# Fitting a Helical Minibinder to Hemerythrin

How do you grip a helical surface where greasy leucines and methionines lie among histidines, glutamines and charged groups? Covering nonpolar side chains is favorable, but any polar group stripped of water needs a new partner. That is the problem posed by this site on a hemerythrin from Colwelliaceae.

The target sequence is: MSLIEWDHAKLSVGIESIDREHQVIVEFINDIAKNINKNAPADYLEMLFDRLISYTQYHFASEEAYFKHLSMQDVLLHRLQHKHFIEQLYAYKMDVHHNVTTVLLDNLLDWFVSHIQSEDRKLIQAINK

The starting binder is: QERRRLRRRRRKLIEILFKAFEKPIEKLAKQIKDDKNDDKFEEADRLIDRYMKITRKLFRRAQ

All structures and binding outcomes here are computed, and none is measured.

The binder has 63 residues, arranged as two helices joined by a loop. Every edit is to the binder, and every residue numbered above 63 belongs to the target. Each round is compared with the reference, the best design up to that point.

## Round 1: E to Y at position 26

Problem: Should E to Y at position 26, in the first helix, be avoided?

Solution: Not necessarily; it is predicted to be neutral. The glutamate only grazes target L77, whereas the tyrosine rests against it. Elsewhere, binder E15 loses its hydrogen bond to target H84, which may cancel the gain. The starting design remains the reference.

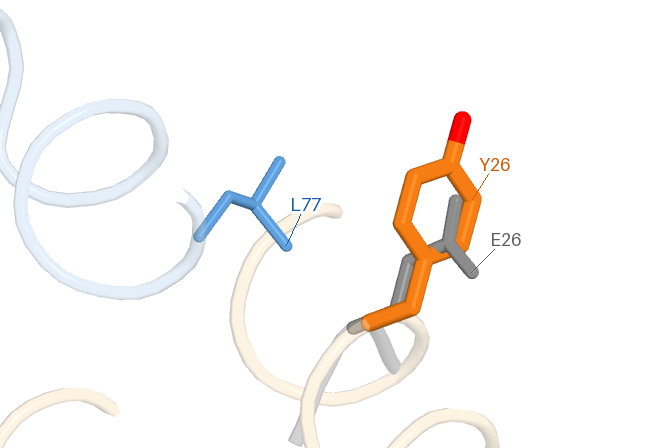
E to Y at position 26 is shown near target L77, with the old side chain gray, the new one orange and target residues blue. In every panel, a dashed line is a polar contact in that particular model; the description keeps to bonds found in a majority of the models.

## Round 2: R to Y at position 7

Problem: For binding, is R to Y at position 7 an upgrade or a downgrade?

Solution: Neither; the prediction is a sideways move. Early in the first helix, the arginine lies against target D95 and H98 and hydrogen-bonds to the H98 backbone. Tyrosine keeps only the packing with H98, while binder R10 gains contact with target M94. The reference stands.

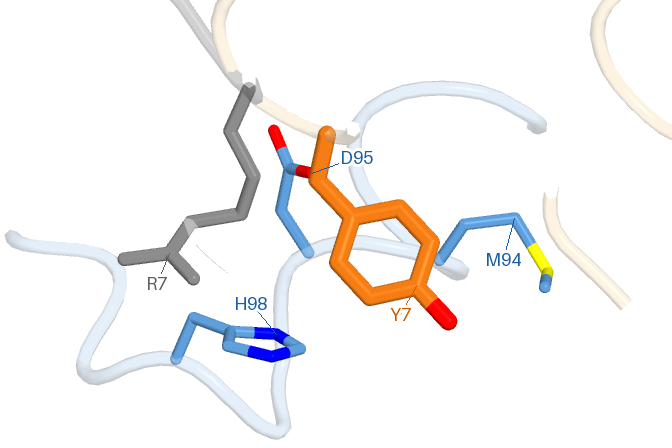
R to Y at position 7 is shown with target M94, D95 and H98.

## Round 3: E to D at 26, K to D at 30, D to N at 35, A to I at 44

Problem: Do these four edits make a weaker or stronger partner for the target?

Solution: Weaker, the prediction suggests, and they are dropped. In the reference, binder E26, K30 and D35 merely skim the target, while A44 in the second helix sits against target L76. The variant cannot be placed reliably. Isoleucine may crowd L76, but no single edit can be blamed.

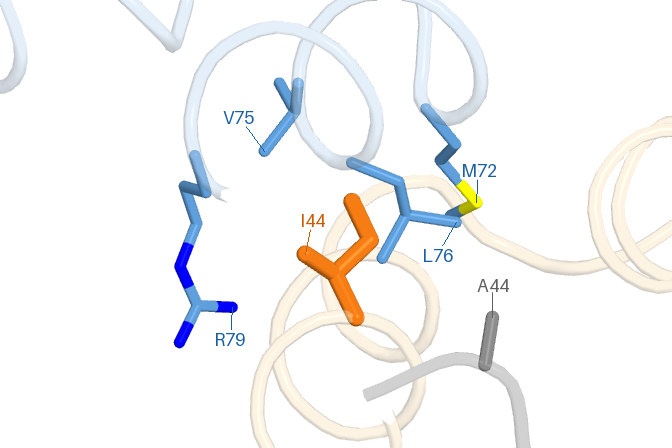
A to I at position 44 is overlaid on the earlier design's pose, beside target M72, V75, L76 and R79.

## Round 4: E to N at 15, K to L at 36, T to R at 55, R to V at 61

Problem: Should this combination be avoided?

Solution: Yes, predicted binding drops. The edits replace two hydrogen-bonding residues: binder E15, paired with target H84, and binder T55, paired with target E87. Binder K36 and R61 have little or no contact to lose. Suspicion therefore falls on positions 15 and 55, though there is no dependable complex to inspect. We keep the reference.

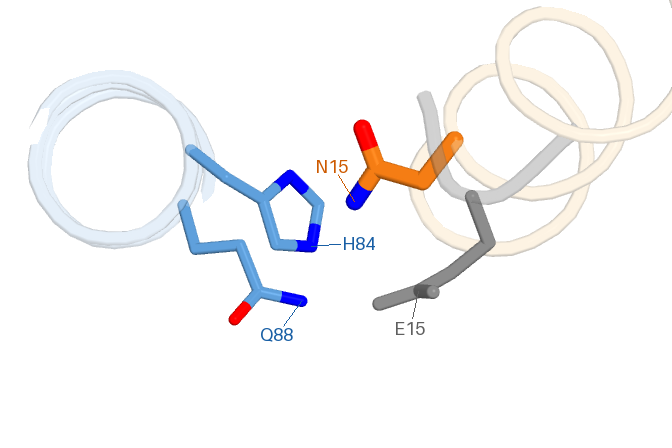
E to N at position 15 is overlaid on the earlier design's pose, beside target H84 and Q88.

## Round 5: T to R at position 55

Problem: Is T to R at position 55, taken alone, an upgrade or a downgrade?

Solution: A predicted downgrade, so threonine stays. It nestles against target E87 and hydrogen-bonds to it, whereas the arginine variant finds no convincing placement. Opposite charges attract, but arginine is probably too long for this spot on the second helix. This edit could suffice to explain round 4.

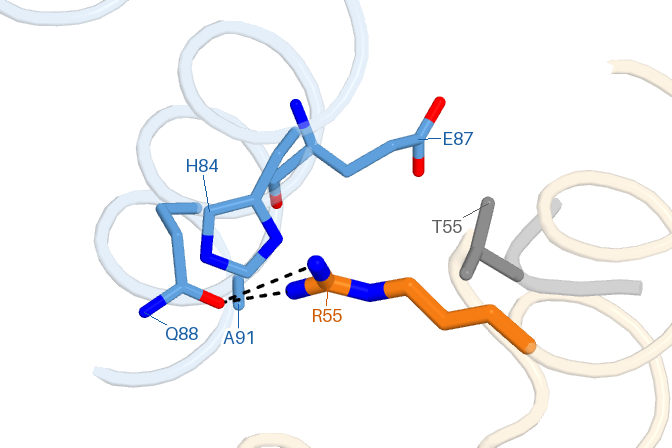
T to R at position 55 is shown with target H84, E87, Q88 and A91.

## Round 6: F to W at position 18

Problem: Does F to W at position 18 make a weaker or stronger partner?

Solution: Weaker, as modelled. The phenylalanine, midway along the first helix, covers target L80 and H84. With tryptophan the binding arrangement becomes uncertain, perhaps because a fused double ring cannot fit where a single ring does. The edit is discarded.

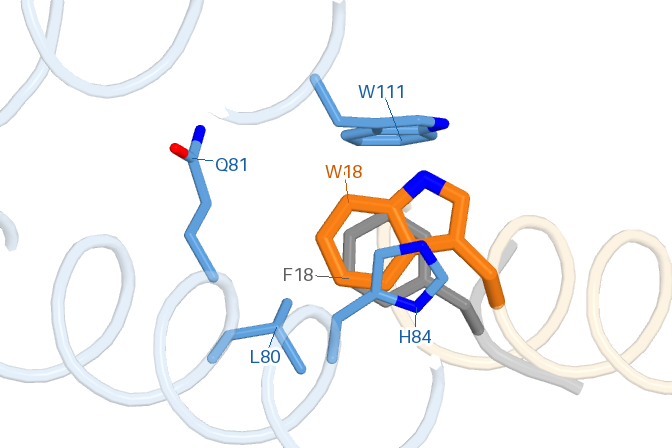
F to W at position 18 is shown with target L80, Q81, H84 and W111.

## Round 7: R to Y at 7, F to Y at 18, E to K at 22, F to M at 59

Problem: Should this set of edits be avoided?

Solution: No, it boosts predicted binding, and all four enter the new reference. Binder Y7 keeps the arginine's packing with target D95 and H98, and this time it hydrogen-bonds to H98. Binder Y18 still covers target L80 and H84, and K22 meets L80 as the glutamate did.

In the second helix, F59 touched target A91 and M94; the more flexible M59 touches E87, Y90 and A91. Binder R11 also gains target Y92, while binder M52 leaves E87. No one edit earns the credit, and Y7 alone made no clear difference in round 2.

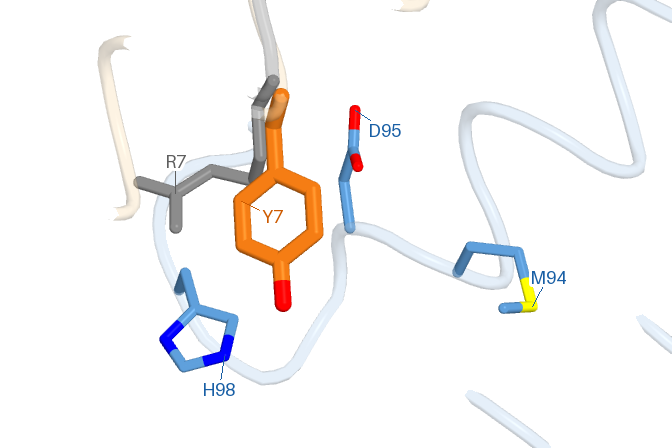
R to Y at position 7 is shown with target M94, D95 and H98.

## Round 8: A to W at position 29

Problem: For binding, is A to W at position 29 an upgrade or a downgrade?

Solution: A large predicted downgrade. Near the end of the first helix, alanine sets its lone methyl against target Q73. The tryptophan variant yields no trustworthy complex, suggesting that the chains approach too closely here for an indole ring. Alanine stays.

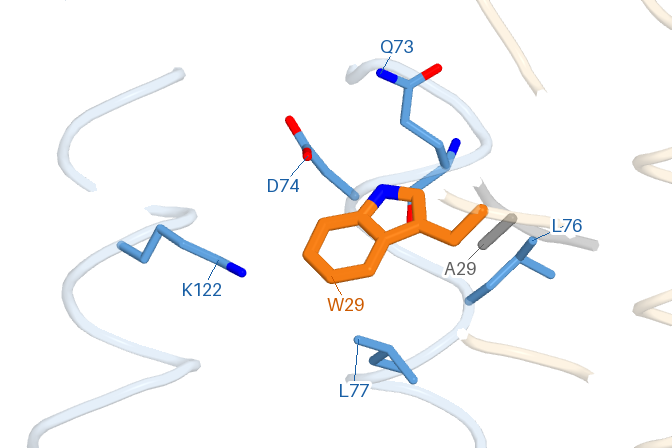
A to W at position 29 is shown with target Q73, D74, L76, L77 and K122.

## Round 9: A to V at position 29

Problem: Does A to V at position 29 make a weaker or stronger partner?

Solution: Weaker, by prediction. Valine keeps target Q73 and adds L76, while binder Y51 gains target L80 and binder M52 regains target E87. However, binder F41 loses target V75. Even modest bulk may disturb the neighboring fit, so added contacts need not mean improvement. The reference holds.

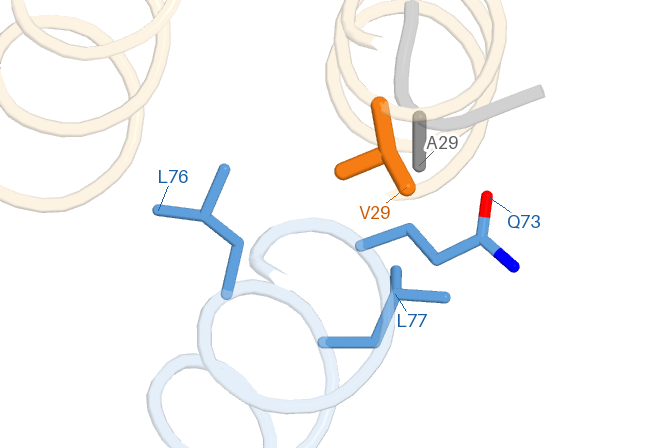
A to V at position 29 is shown with target Q73, L76 and L77.

## Round 10: M to V at position 52

Problem: Should M to V at position 52 be avoided?

Solution: No, computed binding improves, and V52 joins the reference. Both side chains lean from the second helix onto target K83, so the contacts do not explain the result. Possibly the short, branched valine gives up less freedom than methionine when it settles against the lysine.

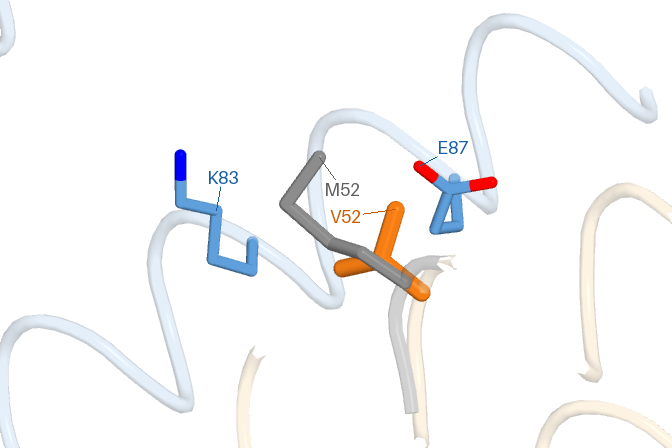
M to V at position 52 is shown with target K83 and E87.

## Round 11: I to V at 25, E to I at 26, A to V at 29, T to V at 55

Problem: Is this set of branched, nonpolar replacements an upgrade or a downgrade?

Solution: A steep downgrade in predicted binding, and none is kept. Shortening binder I25 loses its hold on target L80, and position 26 still only brushes target L77. V29 again adds target L76 to Q73. V55 touches target E87 as threonine did, but offers that charge no hydroxyl. Binder I48 and Y51 also lose their packing with target K83 and E87, respectively. V29 is suspect from round 9, though the blame may be shared.

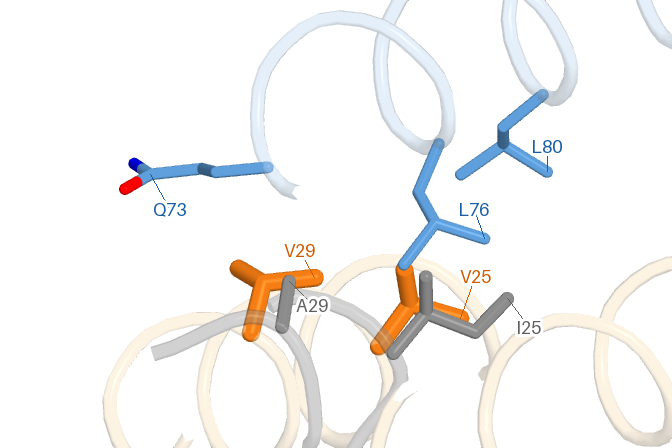
A to V at position 29 and I to V at position 25 are shown with target Q73, L76 and L80.

## Round 12: I to V at position 25

Problem: Does I to V at position 25, by itself, make a weaker or stronger partner?

Solution: Apparently neither, as computed. Here valine preserves the contact with target L80, and binder D49 gains a salt bridge to target R79. This shortening alone therefore does not account for round 11. The reference retains isoleucine.

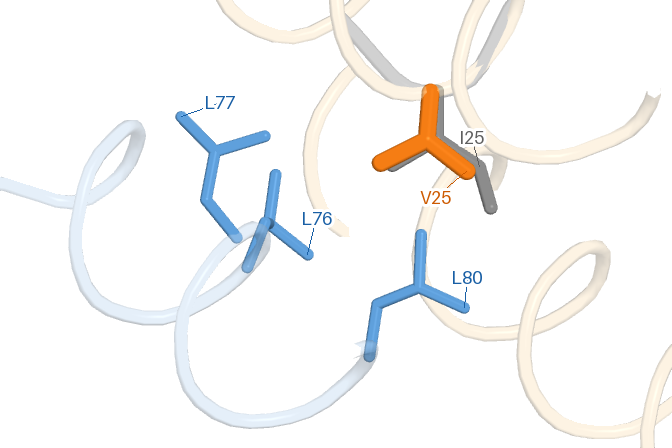
I to V at position 25 is shown with target L76, L77 and L80.

## Round 13: R to M at position 10

Problem: Should R to M at position 10 be avoided?

Solution: No, it raises predicted binding and is carried forward. The arginine's salt bridge with target D95 gives way to methionine resting on target A91 and M94. Nearby, binder R4 gains contact with target H98 and N99, including a backbone hydrogen bond to N99, while binder Y7 loses its hydrogen bond to H98. Covering nonpolar surface plausibly outweighs a salt bridge that competes with water, especially as binder R11 also pairs with D95.

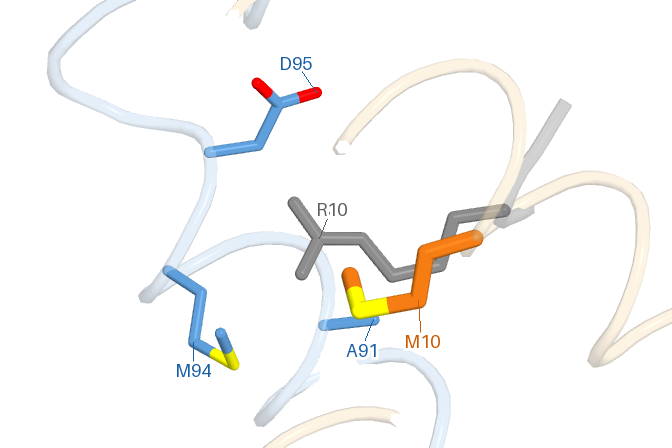
R to M at position 10 is shown with target A91, M94 and D95.

## Round 14: K to G at position 36

Problem: Is K to G at position 36 an upgrade or a downgrade?

Solution: Neither; modelled binding is about level. This loop lysine has no lasting contact with the target, and glycine only skims target M72. Little seems to depend on the side chain, and the reference is unchanged.

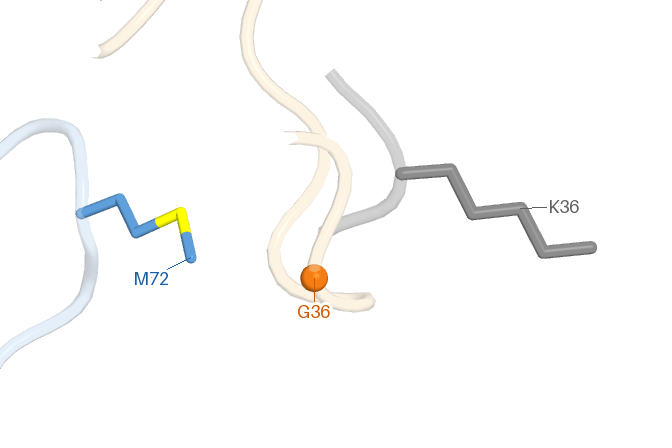
K to G at position 36 is shown near target M72, with the old binder overlaid on the new pose.

## Round 15: R to A at position 4

Problem: Does R to A at position 4 make a weaker or stronger partner?

Solution: Neither, it appears from the prediction. Alanine gives up the arginine's packing against target H98 and N99, but the backbone hydrogen bond to N99 survives. The long side chain at this helix tip probably adds little. R4 remains in the reference.

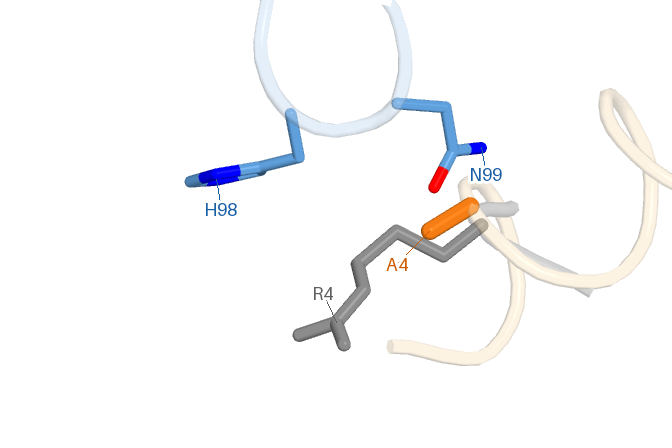
R to A at position 4 is shown with target H98 and N99.

## Round 16: N to D at position 37

Problem: Should N to D at position 37 be avoided?

Solution: Not necessarily; the expected effect is neutral. The loop asparagine makes no consistent contact, and aspartate scarcely reaches target M72. The new charge presumably stays in water. The edit is not adopted.

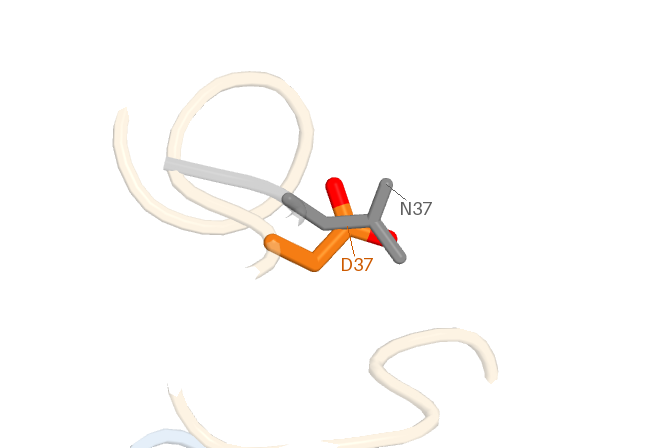
N to D at position 37 is shown, with no target residue near enough to draw.

## Round 17: R to P at 4, I to K at 14, E to L at 26, F to I at 41

Problem: For binding, is this variant an upgrade or a downgrade?

Solution: A severe predicted downgrade, so the reference stands. Binder F41 spans target M72, V75 and L76, whereas isoleucine reaches only M72. Proline at position 4, which lacks a backbone NH, loses target H98 and N99. Positions 14 and 26 remain marginal contacts.

Elsewhere, binder Y7 and M10 both lose target M94, and M10 also loses A91. New contacts from binder R3, Y51 and V52 to target H98, L80 and E87, respectively, seem not to compensate. Packing erodes at both ends of the site, but the edits' separate effects are unknown.

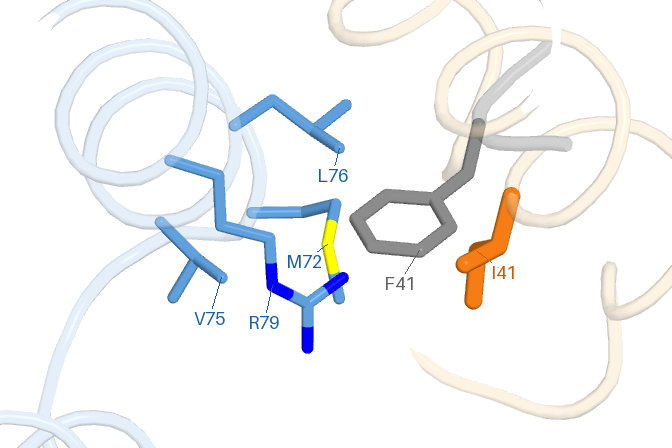
F to I at position 41 is shown with target M72, V75, L76 and R79.

## Round 18: M to I at 10, I to A at 25, I to E at 48, R to H at 56

Problem: Do these edits make a weaker or stronger partner?

Solution: Much weaker, by prediction, and they are rejected. All four replace interface residues. Binder M10 covers target A91 and M94, I25 meets target L80, I48 meets target L80 and K83, and R56 lies along target E87 and Y90, forming a salt bridge with E87. The variant has no reliable placement. Putting a charge against L80 while shrinking its other neighbor looks costly, but no edit is isolated.

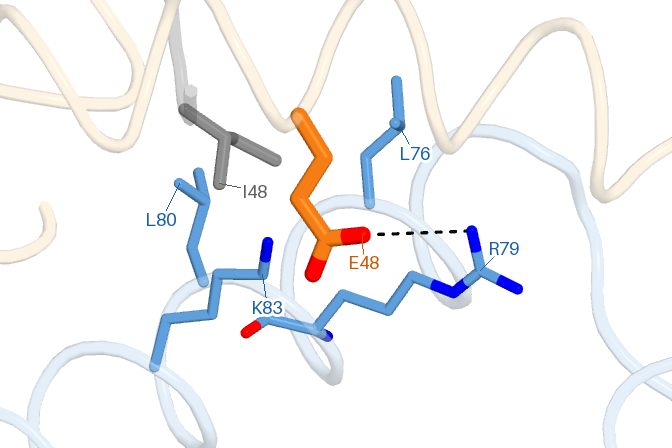
I to E at position 48 is shown with target L76, R79, L80 and K83.

## What this target wants from a binder

The best design is the reference from round 13, predicted to bind far better than the start. It carries Y7, M10, Y18, K22, V52 and M59.

Its sequence is: QERRRLYRRMRKLIEILYKAFKKPIEKLAKQIKDDKNDDKFEEADRLIDRYVKITRKLMRRAQ

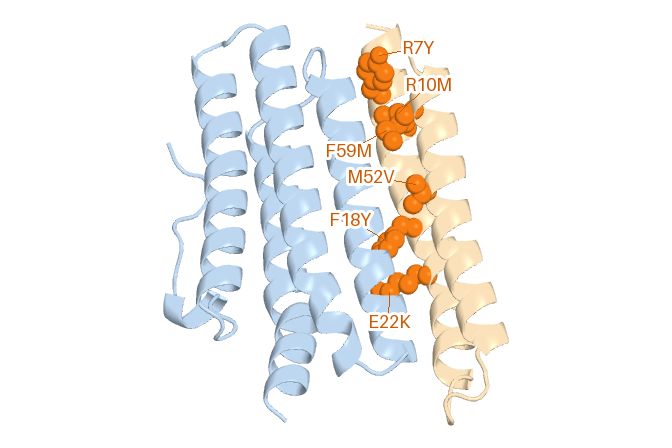
The whole final complex is shown with the target pale blue, the binder pale orange and side chains that differ from the start as orange spheres.

The predictions favor a long, largely nonpolar binder face. At one end, aromatic F41 spans target M72, V75 and L76, with small alanines nearby at binder positions 29 and 44. In the middle, aliphatic residues at 25 and 48 and a single aromatic ring at 18 surround target L80, while compact V52 meets target K83. At the other end, binder Y7 and flexible methionines at 10 and 59 cover the patch around target A91 and M94.

The favored design also supplies polar partners: binder R11 for target D95, D45 for target R79, R56 for target E87, and E15 and Y51 for target H84. None of these binder residues is tested alone.

The predictions disfavor growth at position 29, tryptophan at 18 and arginine at 55. They also argue, through combined edits only, against shrinking F41 or putting a charge at 48. Side chains at 4, 26, 36 and 37 appear more forgiving. On this surface, a side chain's modelled fit seems to matter more than added bulk or an opposite charge nearby.